An arginine at the start of a helix is the landmark of this site on a CopY family transcriptional regulator from Streptomycetaceae. It offers a binder both a charged tip and a long stalk to rest against. Every effect on binding that I describe, like every structure, comes from a structure prediction model and not from the bench.

The target sequence: MADTDNERRPSGELEASVLAALWAAGAPQTAAQIRTSIPQPLARTTVATLLARLYEKGAIDRSPAGRGFAYHPVEDAHGLTARRMHRELDQDADRGLVLARFVEGLNSQDEAELRRLLEDDTL

The starting minibinder, 69 residues long: SYLREEQLETLQVLVGDFYGEPEPDYQDPELREAMAALGFTEAQKQEVARVMSEGTFQEAVALVERLAA

Folding the sequences together gives this model.
């Protein structure tokens, strides 16, 4: 079904609106605050789905904020990459085997750096 | 899978949004529909509503994670 993939739809246009609202706020925002700041009259479920998708992609992060979560954009491309790696690991039924294969593929420089980081209590 | 994790996170966002209400309706159809999407039974939906009304946000989030597992 190649042509539906090739339509060049504005995929994630509403996701882009959510990200823009978060960047414009300059501070972490709850789902209710985001829904209020977006010009489209979106349902709670729609905003919740958009936030869930952005969070799973690693484009935003969350923290407890009183009685809910507050969201903020991930400002660091390295943080986005790290979250994507965590998601791939979470998807596999055998996390230990995935980690073993990842370690086997490291060059010696990255292996040494990983060892250094794991010995550091600030991890 | 990604779909189930997305559904779980969507429910968790809704839980937080309802906690922010001045007078939250823990029987709201949007909240219950999100639970139904994860396959929660009526008893499970009632337990979530009870924990949301009597407990903390963190307790409610932990409950929905456990029920979705």
């Amino acid at each position: 079904m190649a042509d539906t993939d090739n339509e060049r739809r504005p995929s994630g246009e509403l996701e882009a609106s959510v990200l823009a609202a978060l960047w414009a706020a300059g501070a972490p925002q709850t789902a209710a605050q985001i829904r209020t700041s977006i010009p489209q009259p979106l349902a709670r479920t729609t905003v919740a789905t958009l936030l869930a998708r952005l969070y799973e992609k690693g484009a935003i992060d969350r923290s407890p904020a009183g009685r809910g979560f507050a969201y903020h954009p991930v400002e660091d491309a390295h943080g986005l990459t790290a979250r994507r790696m965590h998601r791939e690991l979470d998807q596999d039924a055998d996390r230990g085997l995935v980690l073993a294969r990842f370690v086997e593929g490291l060059n010696s420089q990255d292996e040494a750096e990983l060892r250094r980081l794991l010995e550091d209590d600030t991890l | 899978s990604y779909l189930r994790e997305e559904q779980l996170e969507t429910l968790q966002v809704l839980v937080g949004d309802f906690y922010g209400e001045p007078e939250p309706d823990y029987q709201d159809p949007e909240l219950r529909e999100a639970m139904a999407a994860l396959g929660f039974t009526e008893a499970q939906k009632q337990e979530v509503a009870r924990v949301m009304s009597e407990g903390t946000f963190q307790e409610a989030v932990a409950l929905v994670e456990r029920l979705a597992a």

That arginine is target R44, which the binder surrounds with L14, D17, F18 and E21. The binder's first helix also runs along target A48, A52, R53 and E56, while its fourth helix meets target R67, G68 and F69. All substitutions are in the binder, and each design is built on and compared with the running best, initially the starting sequence.

The first design combines E6N and F18Q in helix 1, where E6 forms a salt bridge with target R53 and F18 lies against target R44. It is predicted to bind worse, and no reliable complex emerges. Losing the aromatic cover on R44 is a plausible cause, but the two effects cannot be separated.

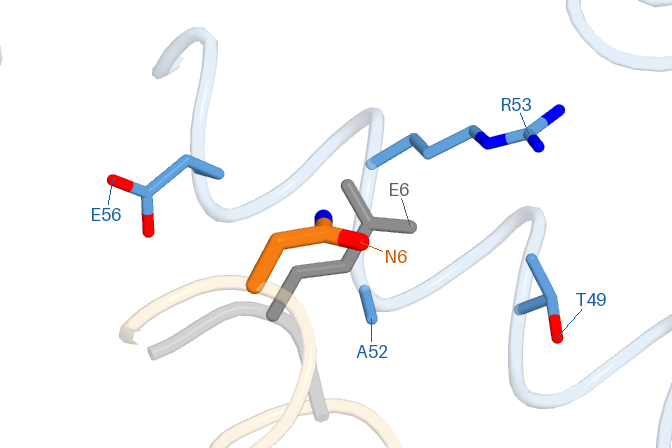
E6N beside target T49, A52, R53 and E56, with the old side chain in gray, the new one in orange and target residues in blue. The close-ups each come from a single predicted structure, whose polar contacts are dashed; the discussion ignores those that don't recur across predictions.

E21K reverses the charge of a binder loop residue that pairs with target R44. The modelled interface deteriorates, leaving the binder without a convincing placement. The likely reason is that lysine turns an attraction to the arginine into a repulsion.

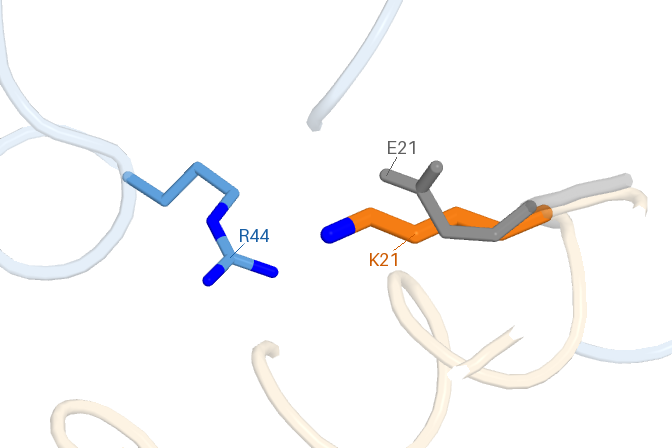
E21K shown with target R44.

Next, E6A removes the glutamate paired with target R53, while E30D shortens a helix 2 residue that grazes target A43, R44 and T45. This is a poorer predicted binder. The model cannot settle on a bound arrangement, so there are no new contacts to tell us which substitution is responsible.

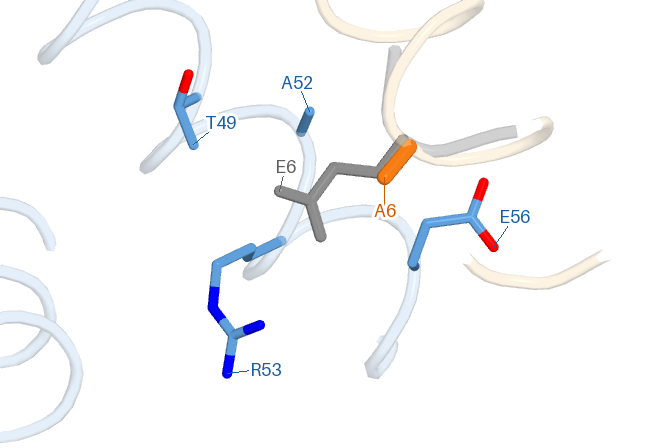
E6A near target T49, A52, R53 and E56.

E9Q and T10I change neighbours on helix 1. E9 lies against target A52, Y55 and the similarly charged E56, and T10 touches target A48. Predicted binding is about the same, so neither is kept. Q9 retains the packing and adds a hydrogen bond to target R62, and I10 extends to target T49. However, binder Y19 loses its backbone hydrogen bond to target R67, so gains and losses may cancel.

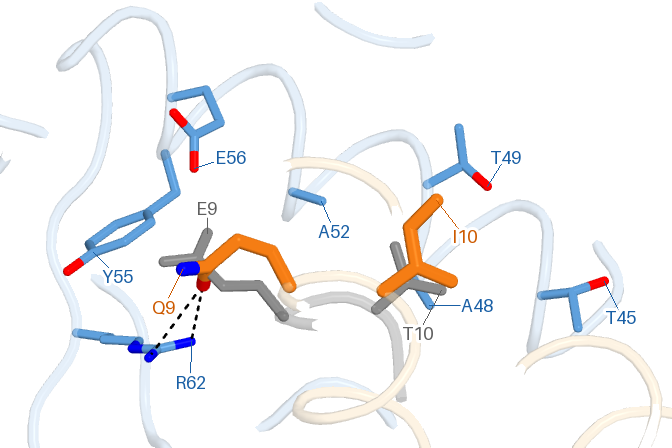
E9Q and T10I with target A48, T49, A52, Y55, E56 and R62.

E6H comes with Y19W, replacing the salt bridge partner of target R53 and the tyrosine that rests on target R67. The modelled interface holds level, and the start remains the running best. H6 spreads over target T49, A52, R53 and E56 and hydrogen bonds to E56, while W19 stays on R67 without the backbone hydrogen bond. This suggests that other contacts can stand in for the salt bridge at position 6.

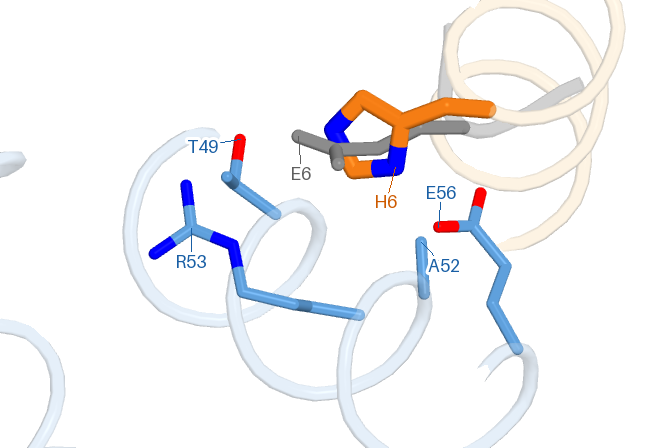
E6H alongside target T49, A52, R53 and E56.

Y19D and V61K put charges where the binder touches target R67 and, from helix 4, target F69. The design is predicted to bind far worse and yields no trustworthy pose. Aspartate may look like a match for arginine, but it offers little packing surface, and lysine probably replaces valine poorly against a phenyl ring. Either could be to blame.

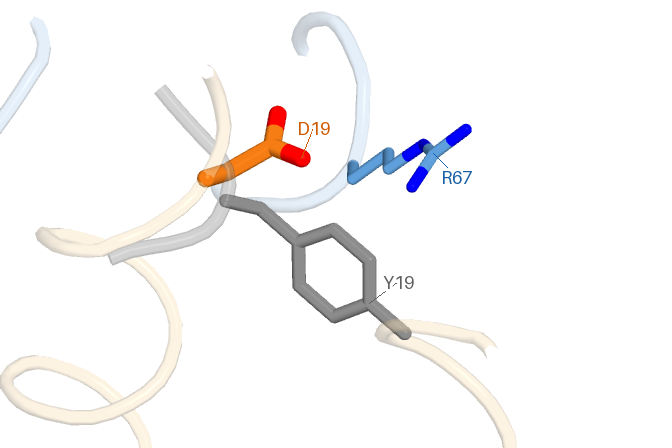
Y19D next to target R67.

Another design pairs E9Q with Y19M, changing the glutamate beside target E56 and the tyrosine on target R67. The modelled interface improves greatly, and this becomes the running best. Q9 hydrogen bonds to target R62, M19 lies along R67, and binder E30 gains a hydrogen bond to the backbone of target T45. Relief of charge repulsion and a flexible nonpolar partner for R67 may work together, since E9Q gives no net gain when paired with T10I.

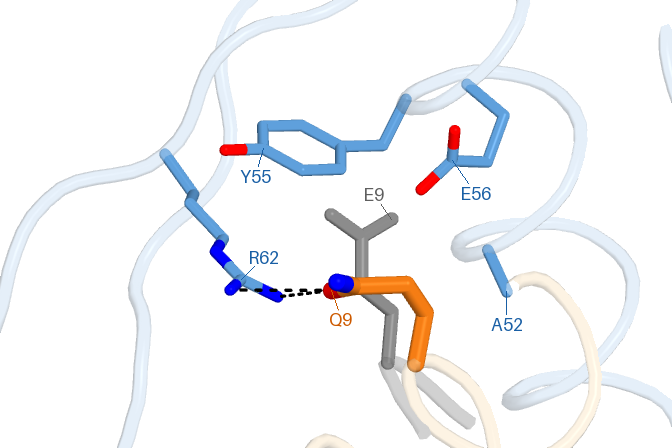
E9Q among target A52, Y55, E56 and R62.

E5R changes another helix 1 glutamate that sits against target E56. Predicted binding hardly moves, and E5 stays. R5 does form a salt bridge with E56, but an ion pair near the end of a helix may be too exposed to water to add much.

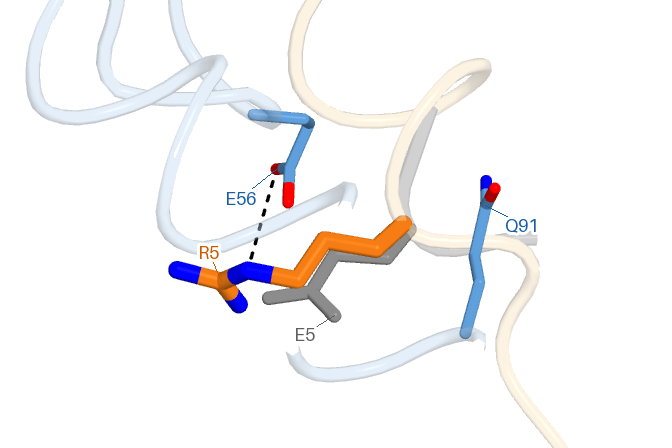
E5R with target E56 and Q91.

E5G removes that same side chain from beside target E56, and D17E lengthens the aspartate that bridges target R35 and R44. The result is a poorer predicted binder. G5 scarcely reaches E56, and E17 moves toward target A31 and A32, keeping the R35 salt bridge but losing the one to R44. Binder M19 also comes off target R67. The longer acid may fit the arginine pair less well, though glycine could also loosen the helix.

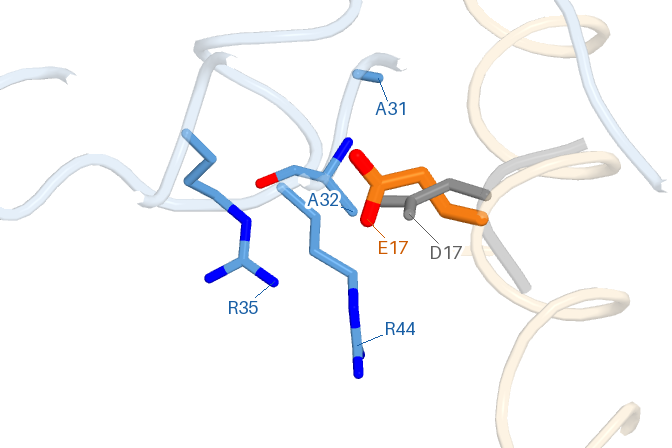
D17E among target A31, A32, R35 and R44.

E6V and G20S alter the glutamate paired with target R53 and a glycine at the end of helix 1 that just brushes target R67. This design is predicted to bind better, and both substitutions carry forward. V6 rests on R53 without a salt bridge, S20 only skims R67 and G68, and binder E30 loses its bond to the target T45 backbone. The contacts do not explain the gain, but position 6 evidently need not be acidic.

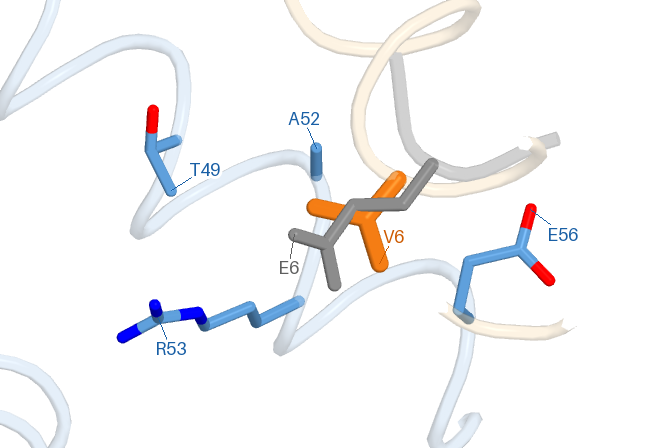
E6V facing target T49, A52, R53 and E56.

G16K and F57Y act on one patch: G16 in helix 1 lightly touches target R67 and G68, and F57 in helix 4 covers both as well as target F69. This is a far poorer predicted binder, with no dependable bound structure. Lysine may crowd the patch and repel R67, or the tyrosine hydroxyl may find no room, and the design cannot distinguish the two.

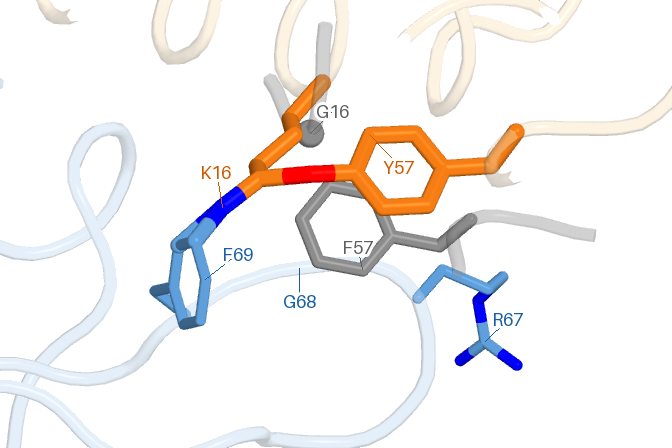
F57Y and G16K by target R67, G68 and F69.

T10Q is combined with D17E. In the running best, T10 touches target A48 and T49, and D17 pairs with target R35 and R44. Here the modelled interface deteriorates. Q10 hydrogen bonds to target T49 and the T45 backbone, and E17 to the target A32 backbone, but the salt bridges at position 17 disappear, as does a hydrogen bond from binder E30 to T45. The new bonds apparently do not repay those losses.

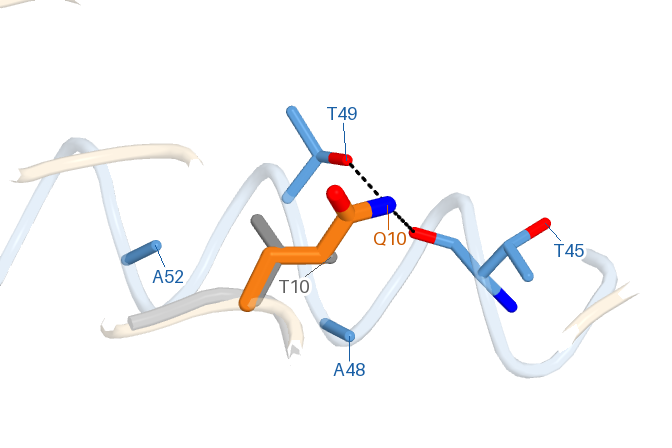
T10Q with target T45, A48, T49 and A52.

M19L replaces the methionine that lies on target R67 and hydrogen bonds to it through the backbone. The two versions are comparable predicted binders, so M19 is retained. Leucine makes the same contacts, which suggests that either medium-sized nonpolar side chain suits the arginine's stalk.

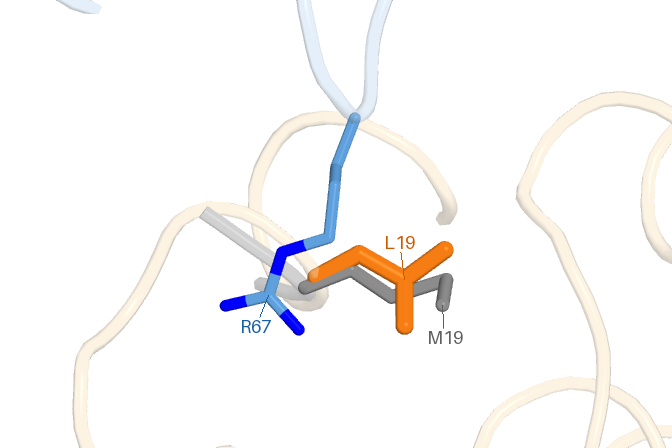
M19L beside target R67.

E5R and M19Y together change the glutamate near target E56 and the methionine on target R67. The design is predicted to bind worse. R5 pairs with E56, and Y19 keeps the same kinds of contact as methionine, so the contacts offer no clear cause. Because E5R alone is neutral in an earlier background, suspicion falls on the tyrosine, whose rigid ring may adapt less well to R67.

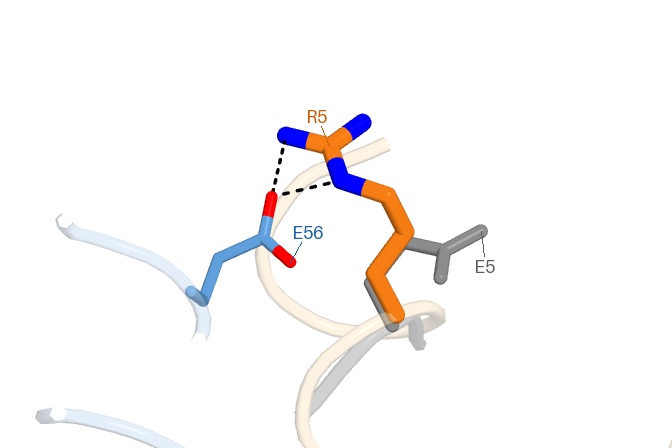
E5R next to target E56.

G16T and F57T put threonines in place of the glycine skimming target R67 and G68 and the phenylalanine spanning target R67, G68 and F69. A poorer predicted binder results. T16 now contacts G68 and F69, while T57 retains only R67 and hydrogen bonds to its backbone. Binder G55 gains a backbone hydrogen bond to R67, but binder Q12 loses its bond to target R62. The threonines probably cannot replace the broad face of the phenyl ring, although added bulk at position 16 may also count.

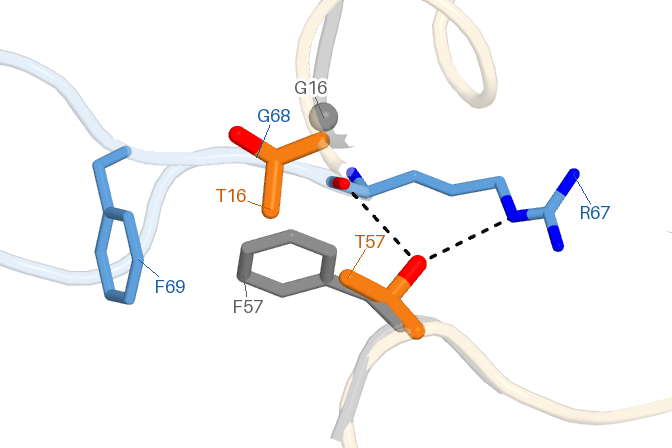
F57T and G16T with target R67, G68 and F69.

Q12L replaces the helix 1 glutamine that hydrogen bonds to target R62. The modelled interface improves, and L12 joins the running best. The leucine itself only grazes target R62 and F69, but binder V13 now reaches target L51, and binder D17 rests against target R44. The benefit may therefore be indirect, with leucine favoring the helix or letting it settle more snugly.

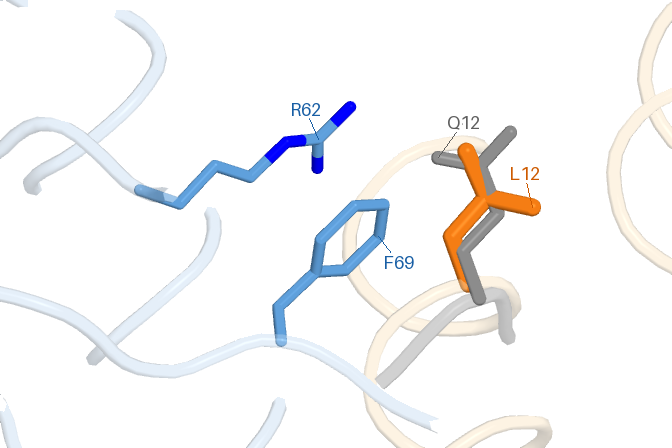
Q12L near target R62 and F69.

S20W puts tryptophan at the end of helix 1, where serine makes only glancing contact with target R67 and G68. This design is predicted to bind worse. W20 does lie against R67, so the contacts leave the loss unexplained. Perhaps such a large ring is awkward where the helix turns into a loop.

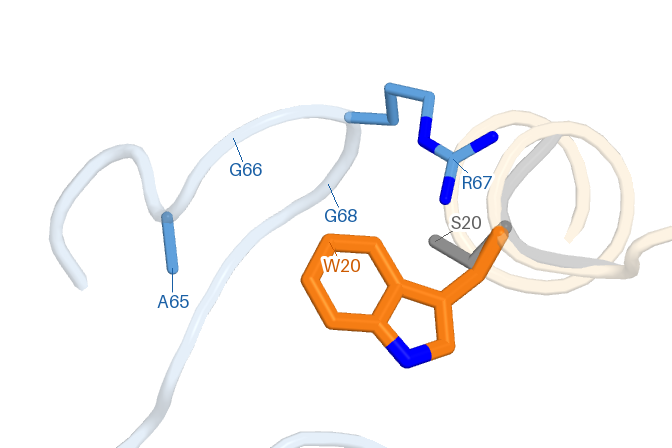
S20W beside target A65, G66, R67 and G68.

D17A and E30N replace two binder acids, one bridging target R35 and R44 and the other hydrogen bonding to target T45. The modelled interface deteriorates. A17 has no consistent contact with the target, and N30 touches T45 without the hydrogen bond. The missing salt bridges are a likely cause, in line with both D17E designs, but E30N may share the cost.

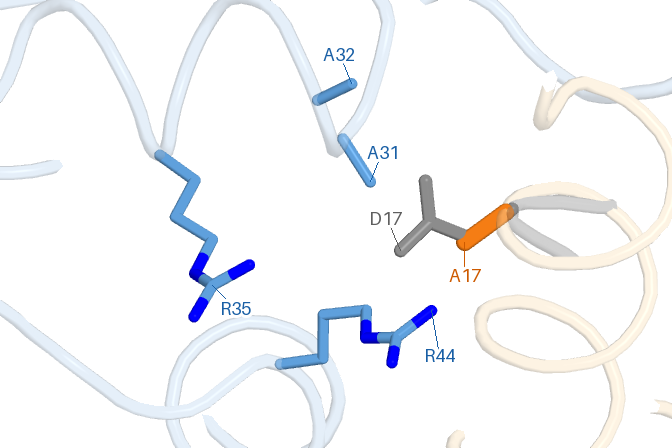
D17A among target A31, A32, R35 and R44.

The best design overall carries E6V, E9Q, Q12L, Y19M and G20S. It is predicted to bind far better than the start, and its interface is modelled with confidence.

Its sequence: SYLREVQLQTLLVLVGDFMSEPEPDYQDPELREAMAALGFTEAQKQEVARVMSEGTFQEAVALVERLAA

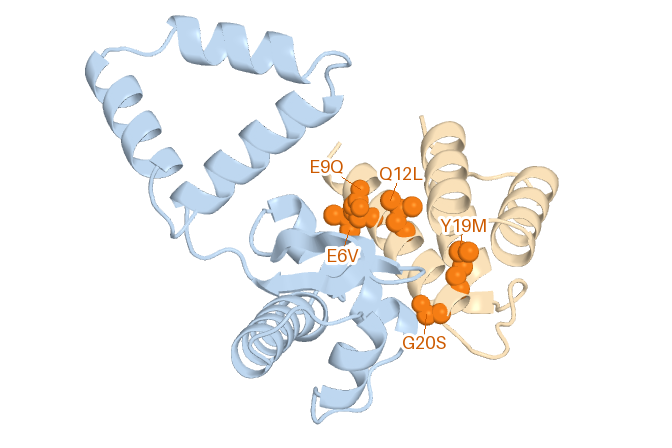
The whole final complex, with the target in pale blue, the binder in pale orange and the side chains that differ from the start as orange spheres.

The predictions favor a binder that meets target R44 with both charge and packing: an aspartate at binder position 17 that also reaches target R35, a glutamate at 21, and L14 and F18 against the arginine, with E30 bonding to target T45 nearby. Along helix 1 they favor neutral side chains, with V6 on target R53, Q9 by target E56 and R62, T10 and V13 on target A48, and leucine at 12. Around target R67 to F69 they prefer methionine or leucine at binder position 19 and phenylalanine at 57.

The clearest things to avoid are lysine at 21 and tryptophan at 20. Paired substitutions also argue, less directly, against lengthening or removing the acid at 17, putting charges at 19 and 61, or enlarging G16 while replacing F57. An extra salt bridge or hydrogen bond does not by itself make a better predicted binder.